The target is the ribosomal protein S18 acetylase RimI from Gammaproteobacteria.

Target sequence: MSAACLNASFSVTQELQPYFVDGRFGYNIVPVEPYQKSYEDEEGDDEADDSELFIARVDDKPAGAIELSVAWNGYTRIDNIQVDLSLRRAGVATALLHHAVDWCRARQLVGIMLETQSNNLGACKLYERFGFHLGGFDLHLCGALSSSAEIALFWYWHPET

Starting minibinder: MKKKKKKKRGEIIIKFLPNNKQFMEVHEWSVEDGKKYKKRKKKEYDLDTGEVLKESESVEELN

Predicted starting complex, target first:
């Protein structure tokens, strides 16, 4: 499982609580006791067979990365997305997502999907602003990986008709 | 000899342009019929609207 994180470490003061009511997904933003979330401790070589890794550069300096694969269900899956905050401009993350759209269209896939954690509010807002919508959540998927009540959130993007 | 699985790699060059525009150039490599190729895709975006202002693509055979 790969978390879609724009920063390897960030402060958490609010979290997203998803719901599904009357056939519609929604969410509330709720305050939490402040803590620091880090993905730097996650390491290891994922054995994703069909993924492609793209390294983005600004002025010849690494600025971010995105990892894309074809999922079993006909979607483009964003397996990882990272942006270097020291070179941060709002446009780096947007450029990576535009590339994911082009990658998806070139393969005639259904759309783009990704998973992130409910405590990564910044990434969730970025995806929503870009045009992703919440299409699912899982209360238990991340439970064995952490003692916190992190909820897995599944975001989807579909081409316009 | 491809015993170990390898991630296919590409590169993205990003440049920020005046008037809230952005340039993106994607480099991808492939092999077809034993020949190696490099594809370059270039796009320029208006960051305010998301509109693609310019785009082009080229393919170069490598030795």
């Amino acid at each position: 499982m790969s978390a879609a994180c724009l920063n390897a470490s960030f402060s958490v003061t609010q979290e997203l609580q998803p719901y599904f009511v009357d056939g519609r997904f929604g969410y509330n933003i709720v305050p939490v006791e402040p803590y620091q979330k880090s993905y730097e401790d996650e390491e290891g070589d994922d054995e994703a067979d069909d993924s492609e890794l793209f390294i983005a550069r600004v002025d010849d300096k690494p600025a971010g990365a995105i990892e894309l694969s074809v999922a079993w269900n006909g979607y483009t899956r964003i397996d990882n997305i990272q942006v270097d905050l020291s070179l941060r401009r709002a446009g780096v993350a947007t450029a990576l997502l535009h590339h994911a759209v082009d990658w998806c269209r070139a393969r005639q896939l259904v759309g783009i999907m990704l998973e992130t954690q409910s405590n990564n509010l910044g990434a969730c807002k970025l995806y929503e602003r870009f045009g992703f919508h919440l299409g699912g959540f899982d209360l238990h998927l991340c439970g064995a990986l952490s003692s916190s009540a992190e909820i897995a959130l599944f975001w989807y993007w579909h081409p316009e008709t | 000899m491809k015993k170990k699985k390898k991630k296919k790699r590409g590169e993205i060059i990003i440049k920020f342009l005046p008037n809230n525009k952005q340039f993106m150039e994607v480099h991808e490599w492939s092999v077809e019929d034993g020949k190696k190729y490099k594809k370059r895709k270039k796009k320029e975006y208006d960051l305010d609207t998301g509109e693609v202002l310019k785009e082009s693509e080229s393919v170069e055979e490598l030795n």

All structures and binding outcomes here are computed predictions, not measurements.

The first step makes two swaps in the binder's first strand, G10A and I12L. Gly10 forms backbone hydrogen bonds with the target's Leu53 and Ile55. Ile12 does the same with target Ile55 and Arg57, while its side chain rests against Phe54, Ala56 and His99. Per the model, binding moves sharply downward, and the starting design remains the incumbent, the best so far. Both new residues keep those contacts, but Ala10 now presses on target Phe54, which loses touch with the binder's Val26 and Glu28. The added methyl group may crowd that ring, though this step cannot separate the swaps.

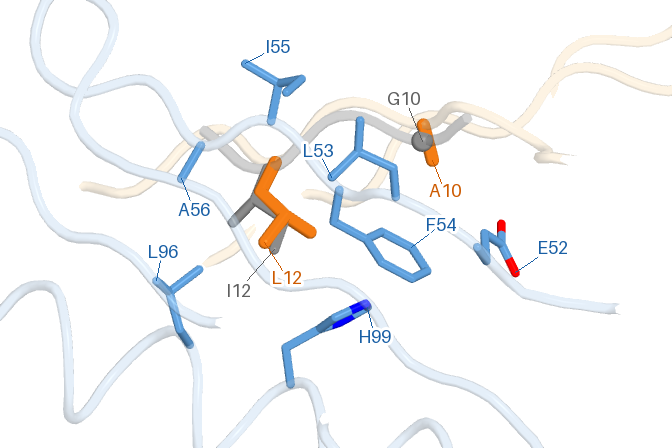
G10A and I12L near target Leu53, Phe54, Ile55 and His99, with old side chains in gray, new ones in orange and target residues in blue. Dashes in these pictures mark polar contacts in a single prediction; the discussion ignores those that don't recur across predictions.

Next come I12F and K43S. Ile12 sits against the target's Phe54, Ala56 and His99, and Lys43, on the binder's third strand, makes a salt bridge to target Asp102. Swapped into the incumbent, the pair severely impairs predicted binding and is dropped. The binder cannot be placed reliably, so there are no new contacts to read. A phenyl ring may be too large for the space isoleucine fills.

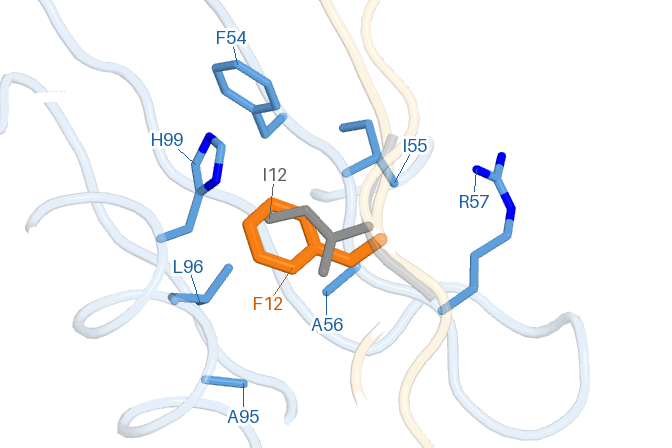
I12F beside target Phe54, Ala56, Leu96 and His99.

K7R and R9K trade one positive side chain for another. The binder's Lys7, in a loop, pairs with target Glu67, while Arg9, on the first strand, only grazes target Leu53 and Ile55. This variant's modelled engagement likely remains steady, and the incumbent stays. Arg7 lacks the salt bridge, but Lys9 leans on target Glu52 and bonds to the backbone of Leu53, and binder Glu11 pairs with target Arg57. The gains and losses may cancel.

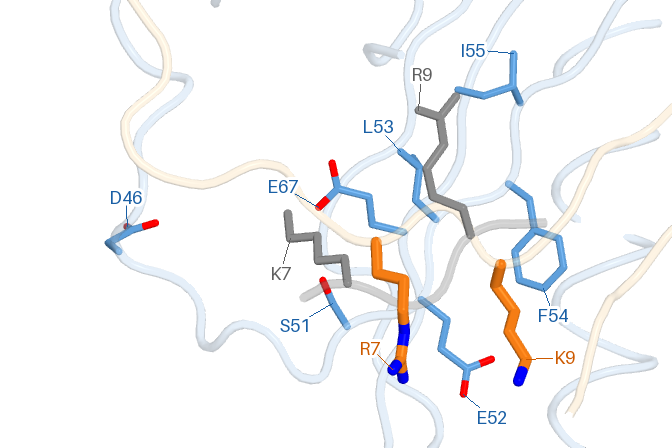
K7R and R9K with target Ser51, Glu52, Leu53 and Glu67.

I12L returns, now with K43E. It again alters the side chain facing target Phe54, Ala56 and His99, while its partner reverses the charge paired with target Asp102. For this variant, computed binding probably persists unchanged, and neither swap is kept. Leu12 holds the old contacts and also reaches target Leu96, whereas Glu43 puts one acid beside another. The salt bridge seems dispensable and leucine acceptable, which points suspicion at G10A in the first step and I12F in the second.

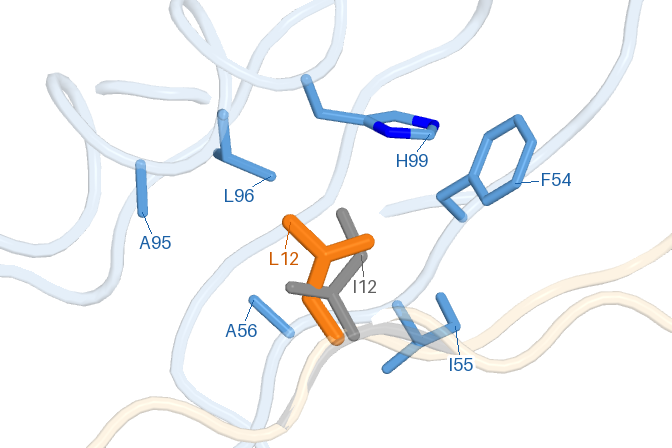
I12L among target Phe54, Ala56, Leu96 and His99.

The next step combines K8H and M24L. Lys8, on the first strand, touches target Glu52 and bonds to the backbone of Leu53. Met24, on the second strand, lies against Ala95 and His99 in a target helix. Per the model, binding moves neither up nor down, leaving the incumbent in place. His8 makes little contact and Leu24 keeps only target Ala95. New salt bridges, from binder Glu11 and Glu28 to target Arg57 and Arg107 respectively, may compensate.

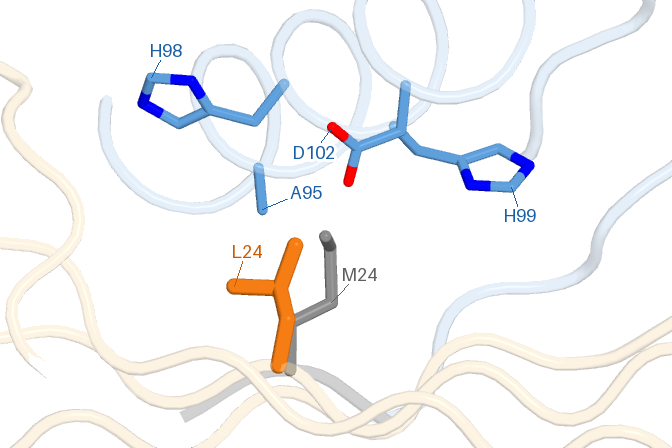
M24L facing target Ala95, His98 and His99.

K8D and M24Y revisit the same residues, the lysine beside target Glu52 and Leu53 and the methionine on target Ala95 and His99. Placed in the incumbent, these swaps impair predicted binding and are set aside. Asp8 hardly reaches the target, and Tyr24 turns to target His98 and hydrogen-bonds with Asp102. The acid may be unwelcome near target Glu52, or the tyrosine's new contacts may be a poor trade for methionine's fit.

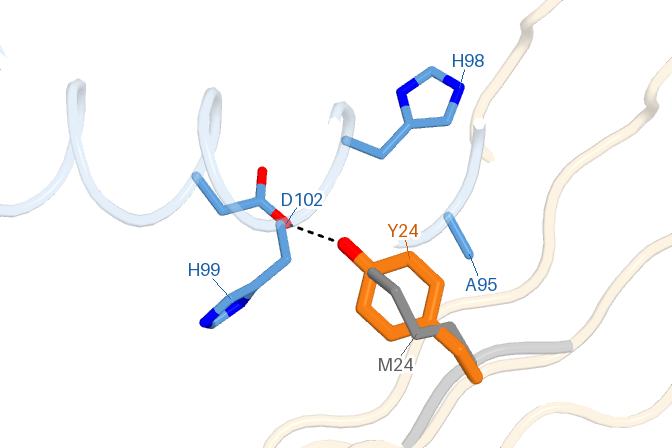
M24Y alongside target Ala95, His98, His99 and Asp102.

F16A and Q22V follow. Phe16, on the first strand, covers the target's Val58, Arg89, Gly91 and Val92, and Gln22, on the second, hydrogen-bonds to the backbone of that same Gly91. The variant's predicted engagement likely intensifies, and it becomes the incumbent, carrying both swaps forward. Ala16 has no stable contact, and Val22 merely brushes target Ala90. The binder shifts, bringing its Met24 and Lys43 onto target His98 and its Glu11 to target Arg57, while its Lys7 leaves target Glu67. The local contacts do not explain the gain. Valine's preference for strands could help steady the binder's sheet.

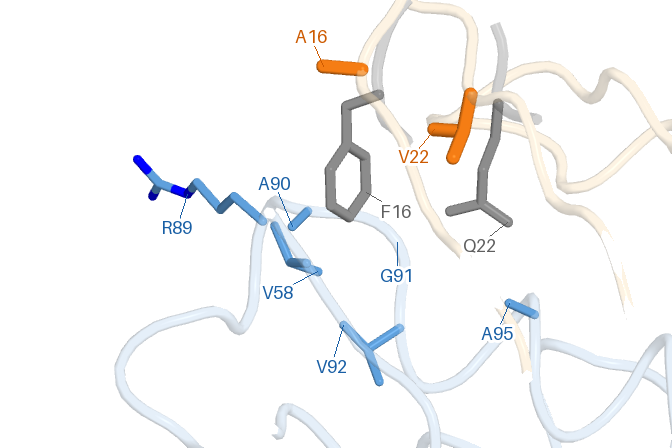
F16A and Q22V near target Val58, Arg89, Ala90, Gly91 and Val92.

The next swaps are K7R and A16F. In the new incumbent, Lys7 only skims target Asp49, Asp50 and Ser51, and Ala16 has no regular partner. For this variant, modelled binding probably improves, so it takes over, with Arg7, Phe16 and Val22. The binder shifts again. Arg7 forms a salt bridge with target Glu67, Phe16 covers target Val58, Gly91 and Val92, and binder Leu47 settles onto target Thr94 and Ala95. Binder Met24 also returns to target His99. Both the restored hydrophobic contact and the charge pair could contribute.

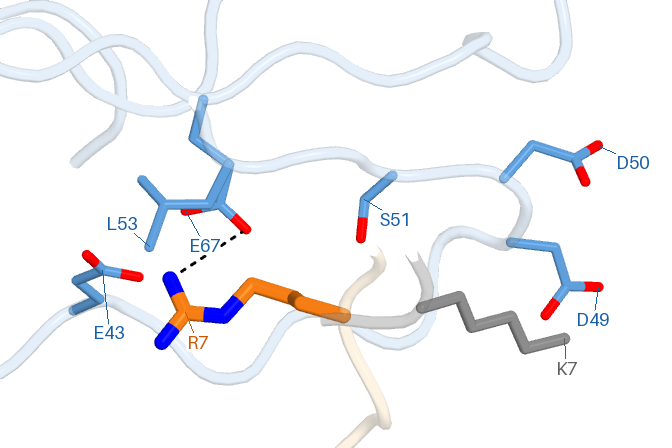
K7R with target Asp49, Asp50, Ser51 and Glu67.

K6M and M24R change a loop lysine that grazes target Ser51 and the methionine lying on target Ala95 and His99. Per the model, binding moves steeply downward from the incumbent, and both are discarded. Met6 finds no lasting contact. Arg24 touches target His98 and His99 and pairs with Asp102, but neither it nor binder Leu47 now rests on target Ala95. A new salt bridge may be worth less here than nonpolar cover over that alanine.

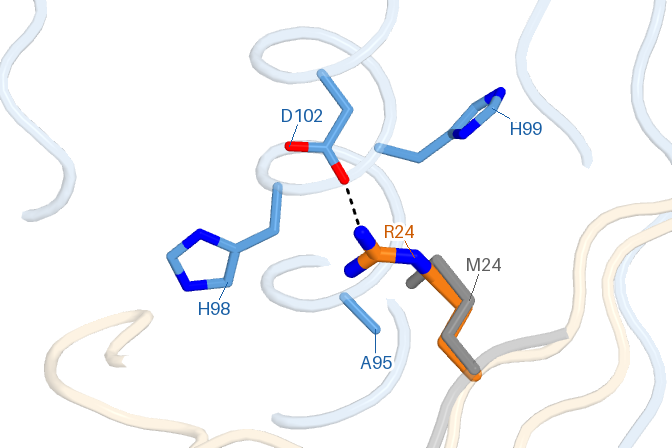
M24R beside target Ala95, His98, His99 and Asp102.

R7M and D46W replace the arginine paired with target Glu67 and a third-strand aspartate at the fringe of target His98. Swapped into the incumbent, they do not appreciably alter predicted binding and are not adopted. Met7 lies along target Glu52, Leu53 and Glu67, perhaps making up for the lost salt bridge with surface contact. Trp46, for all its size, remains peripheral.

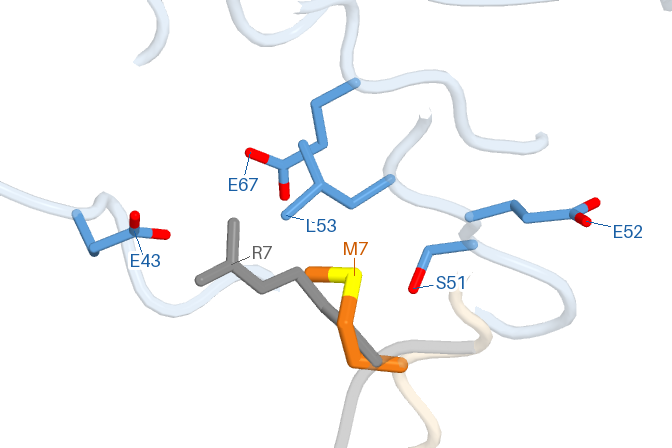
R7M near target Glu52, Leu53 and Glu67.

Then come R7Y and E28F. Arg7 pairs with target Glu67, while Glu28, on the second strand, touches target Phe54 and sits near the like charge of Glu52. This variant's computed engagement likely fades, and the incumbent holds. Tyr7 rests on target Ser51 and Leu53, and Phe28 finds no steady partner. Relieving the repulsion apparently fails to repay the lost salt bridge and ring contact, though either swap could be responsible.

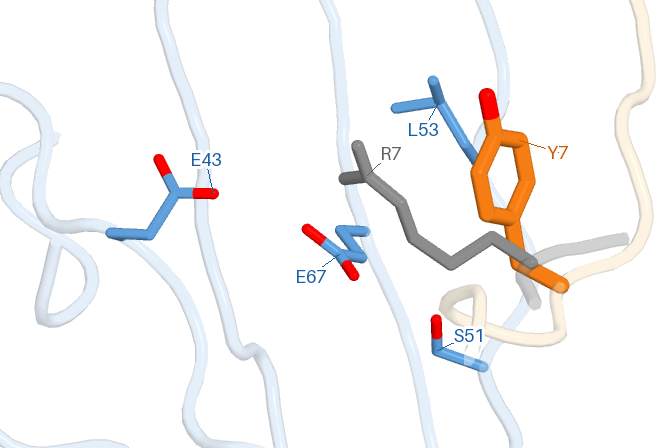
R7Y with target Ser51, Leu53 and Glu67.

I12T and M24F alter two binder residues that share target His99, with Ile12 also touching target Phe54 and Ala56, and Met24 touching target Ala95. For this variant, predicted binding probably deteriorates greatly, and neither swap survives. No dependable arrangement of the complex emerges. Threonine is smaller and more polar than isoleucine, and phenylalanine is stiffer and bulkier than methionine, so either could disturb the hydrophobic center of the interface.

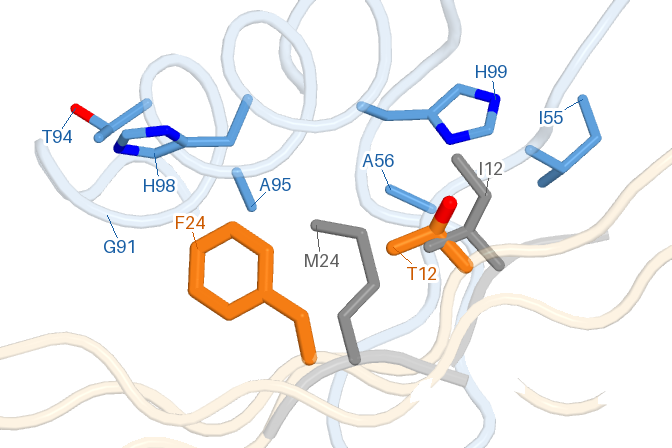
I12T and M24F among target Ala56, Ala95, His98 and His99.

The next step tries E11L and K41A. In the incumbent, Glu11 on the first strand only brushes target Phe54, Ile55 and Arg57, and Lys41 on the third has no consistent contact. Per the model, binding moves neither up nor down, so the incumbent continues. Leu11 leans on target Arg57, and binder Tyr45 gains a hydrogen bond to target Asp102. Both swapped positions seem marginal enough to accept different chemistry.

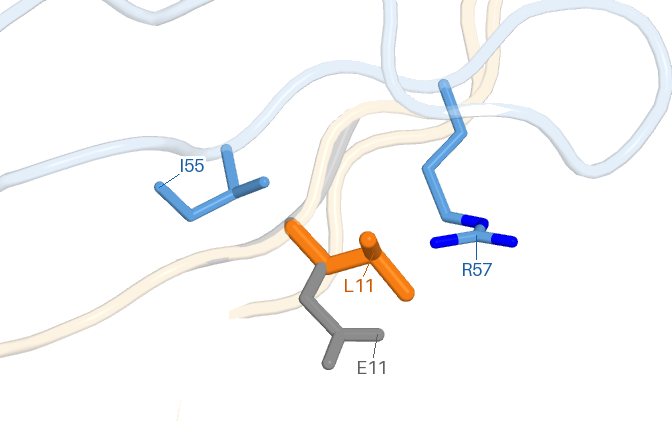
E11L beside target Ile55 and Arg57.

M24Q and L47R both face the target helix. Met24 touches its Ala95 and His99, while Leu47, in a binder loop, covers its Thr94 and Ala95 and makes a backbone hydrogen bond to its His98. Introduced into the incumbent, the pair impairs modelled binding and is rejected. Both new side chains make only glancing contact, although binder Lys5 gains a salt bridge to target Asp49. Polar groups seem poorly suited to this patch of helix.

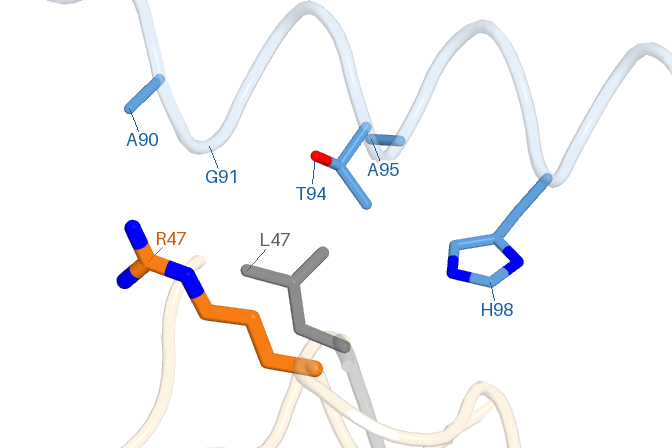
L47R near target Gly91, Thr94, Ala95 and His98.

R7K and I12L change the arginine paired with target Glu67 and the isoleucine against target Phe54, Ala56 and His99. The variant's predicted engagement likely remains steady, and the incumbent is retained. Lys7 keeps the salt bridge, and Leu12 keeps both the side-chain contacts and the backbone bonds. Preserving charge at one site and hydrophobic size at the other appears sufficient.

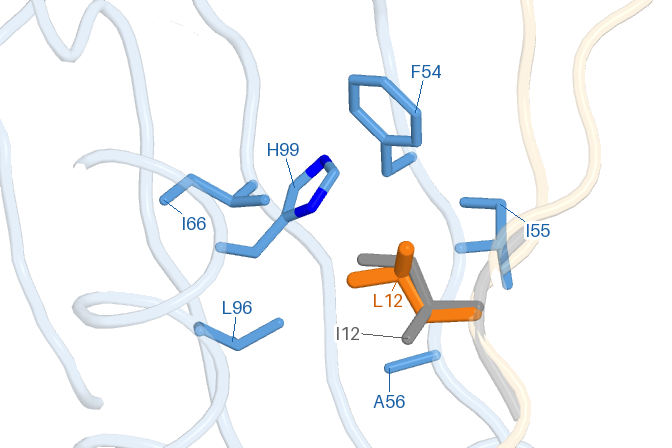
I12L with target Phe54, Ile55, Ala56 and His99.

G10K and I13W enlarge two residues on the first strand. Gly10 bonds to the backbone of target Leu53 and Ile55, and Ile13 scarcely meets target Arg57. For this variant, computed binding probably deteriorates, and the swaps are left behind. Lys10 keeps the backbone bonds, pairs with target Glu52 and presses on Phe54, while Trp13 lies on target Arg57 and Asp60. As with Ala10, binder Glu28 loses target Phe54, suggesting that a side chain at position 10 disrupts the fit around that ring.

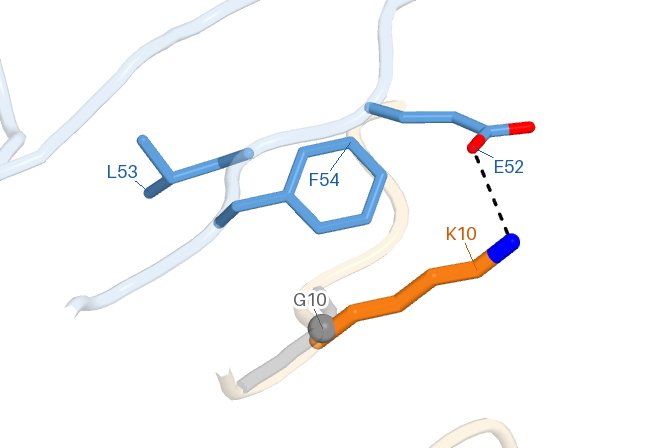
G10K beside target Glu52, Leu53 and Phe54.

F16K and K43R replace the ring covering target Val58, Gly91 and Val92 and the lysine paired with target Asp102. Per the model, binding moves far downward, and the incumbent stands. Arg43 keeps the salt bridge and touches target His98, but Lys16 only grazes target Arg89. Binder Met24 loses target His99, and binder Leu47 loses target Thr94 and Ala95. Since an earlier variant did well with Ala16, the trouble may be less the missing ring than a positive charge near target valines and an arginine. Arg43 could also contribute.

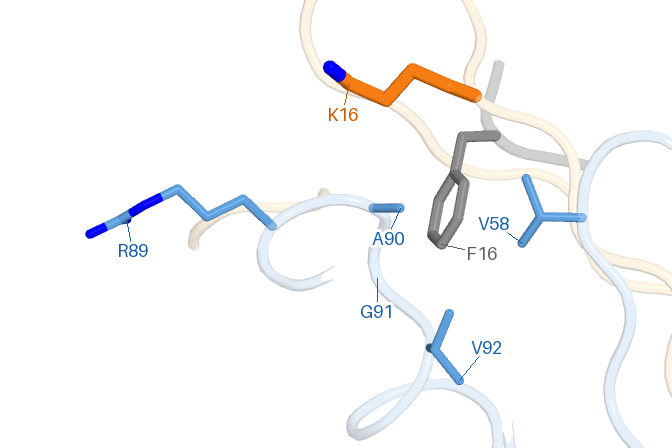
F16K near target Val58, Arg89, Gly91 and Val92.

The best design overall comes from the eighth step: MKKKKKRKRGEIIIKFLPNNKVFMEVHEWSVEDGKKYKKRKKKEYDLDTGEVLKESESVEELN

It differs from the start only by K7R and Q22V, yet is predicted to bind far better, with a confidently modelled interface. Variants exchanging lysine and arginine at position 7 twice came out level, which hints that Val22 matters more. Neither swap was tested alone, however, and Val22's slight contact does not explain the gain.

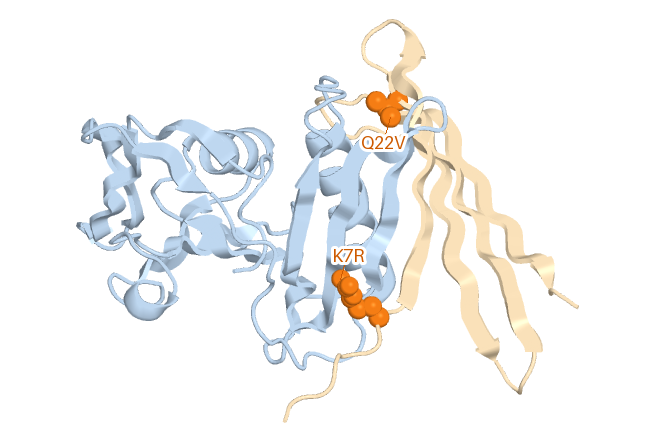
The whole final complex, with the target in pale blue, the binder in pale orange and the side chains changed by K7R and Q22V as orange spheres.

For this target, the predictions favor a binder strand that pairs its backbone, through positions 8, 10, 12 and 14, with the target's stretch from Ser51 to Arg57. They favor glycine at 10, leaving room for target Phe54 to meet binder Val26 and Glu28, and isoleucine or leucine at 12. Binder Ile14 and Phe16 continue the hydrophobic surface over target Val58. Against the target helix, they favor nonpolar, nonaromatic side chains such as Met24 and Leu47 around target Ala95, with binder Tyr45 on target His98 and valine at 22.

Salt bridges look more negotiable: binder position 7 accepts arginine, lysine or methionine, and 43 tolerates a charge reversal. Bearing in mind that every swap came with a partner, the predictions argue against a side chain at 10, an aromatic or polar residue at 12, lysine at 16, aromatic or polar replacements at 24, and arginine at 47.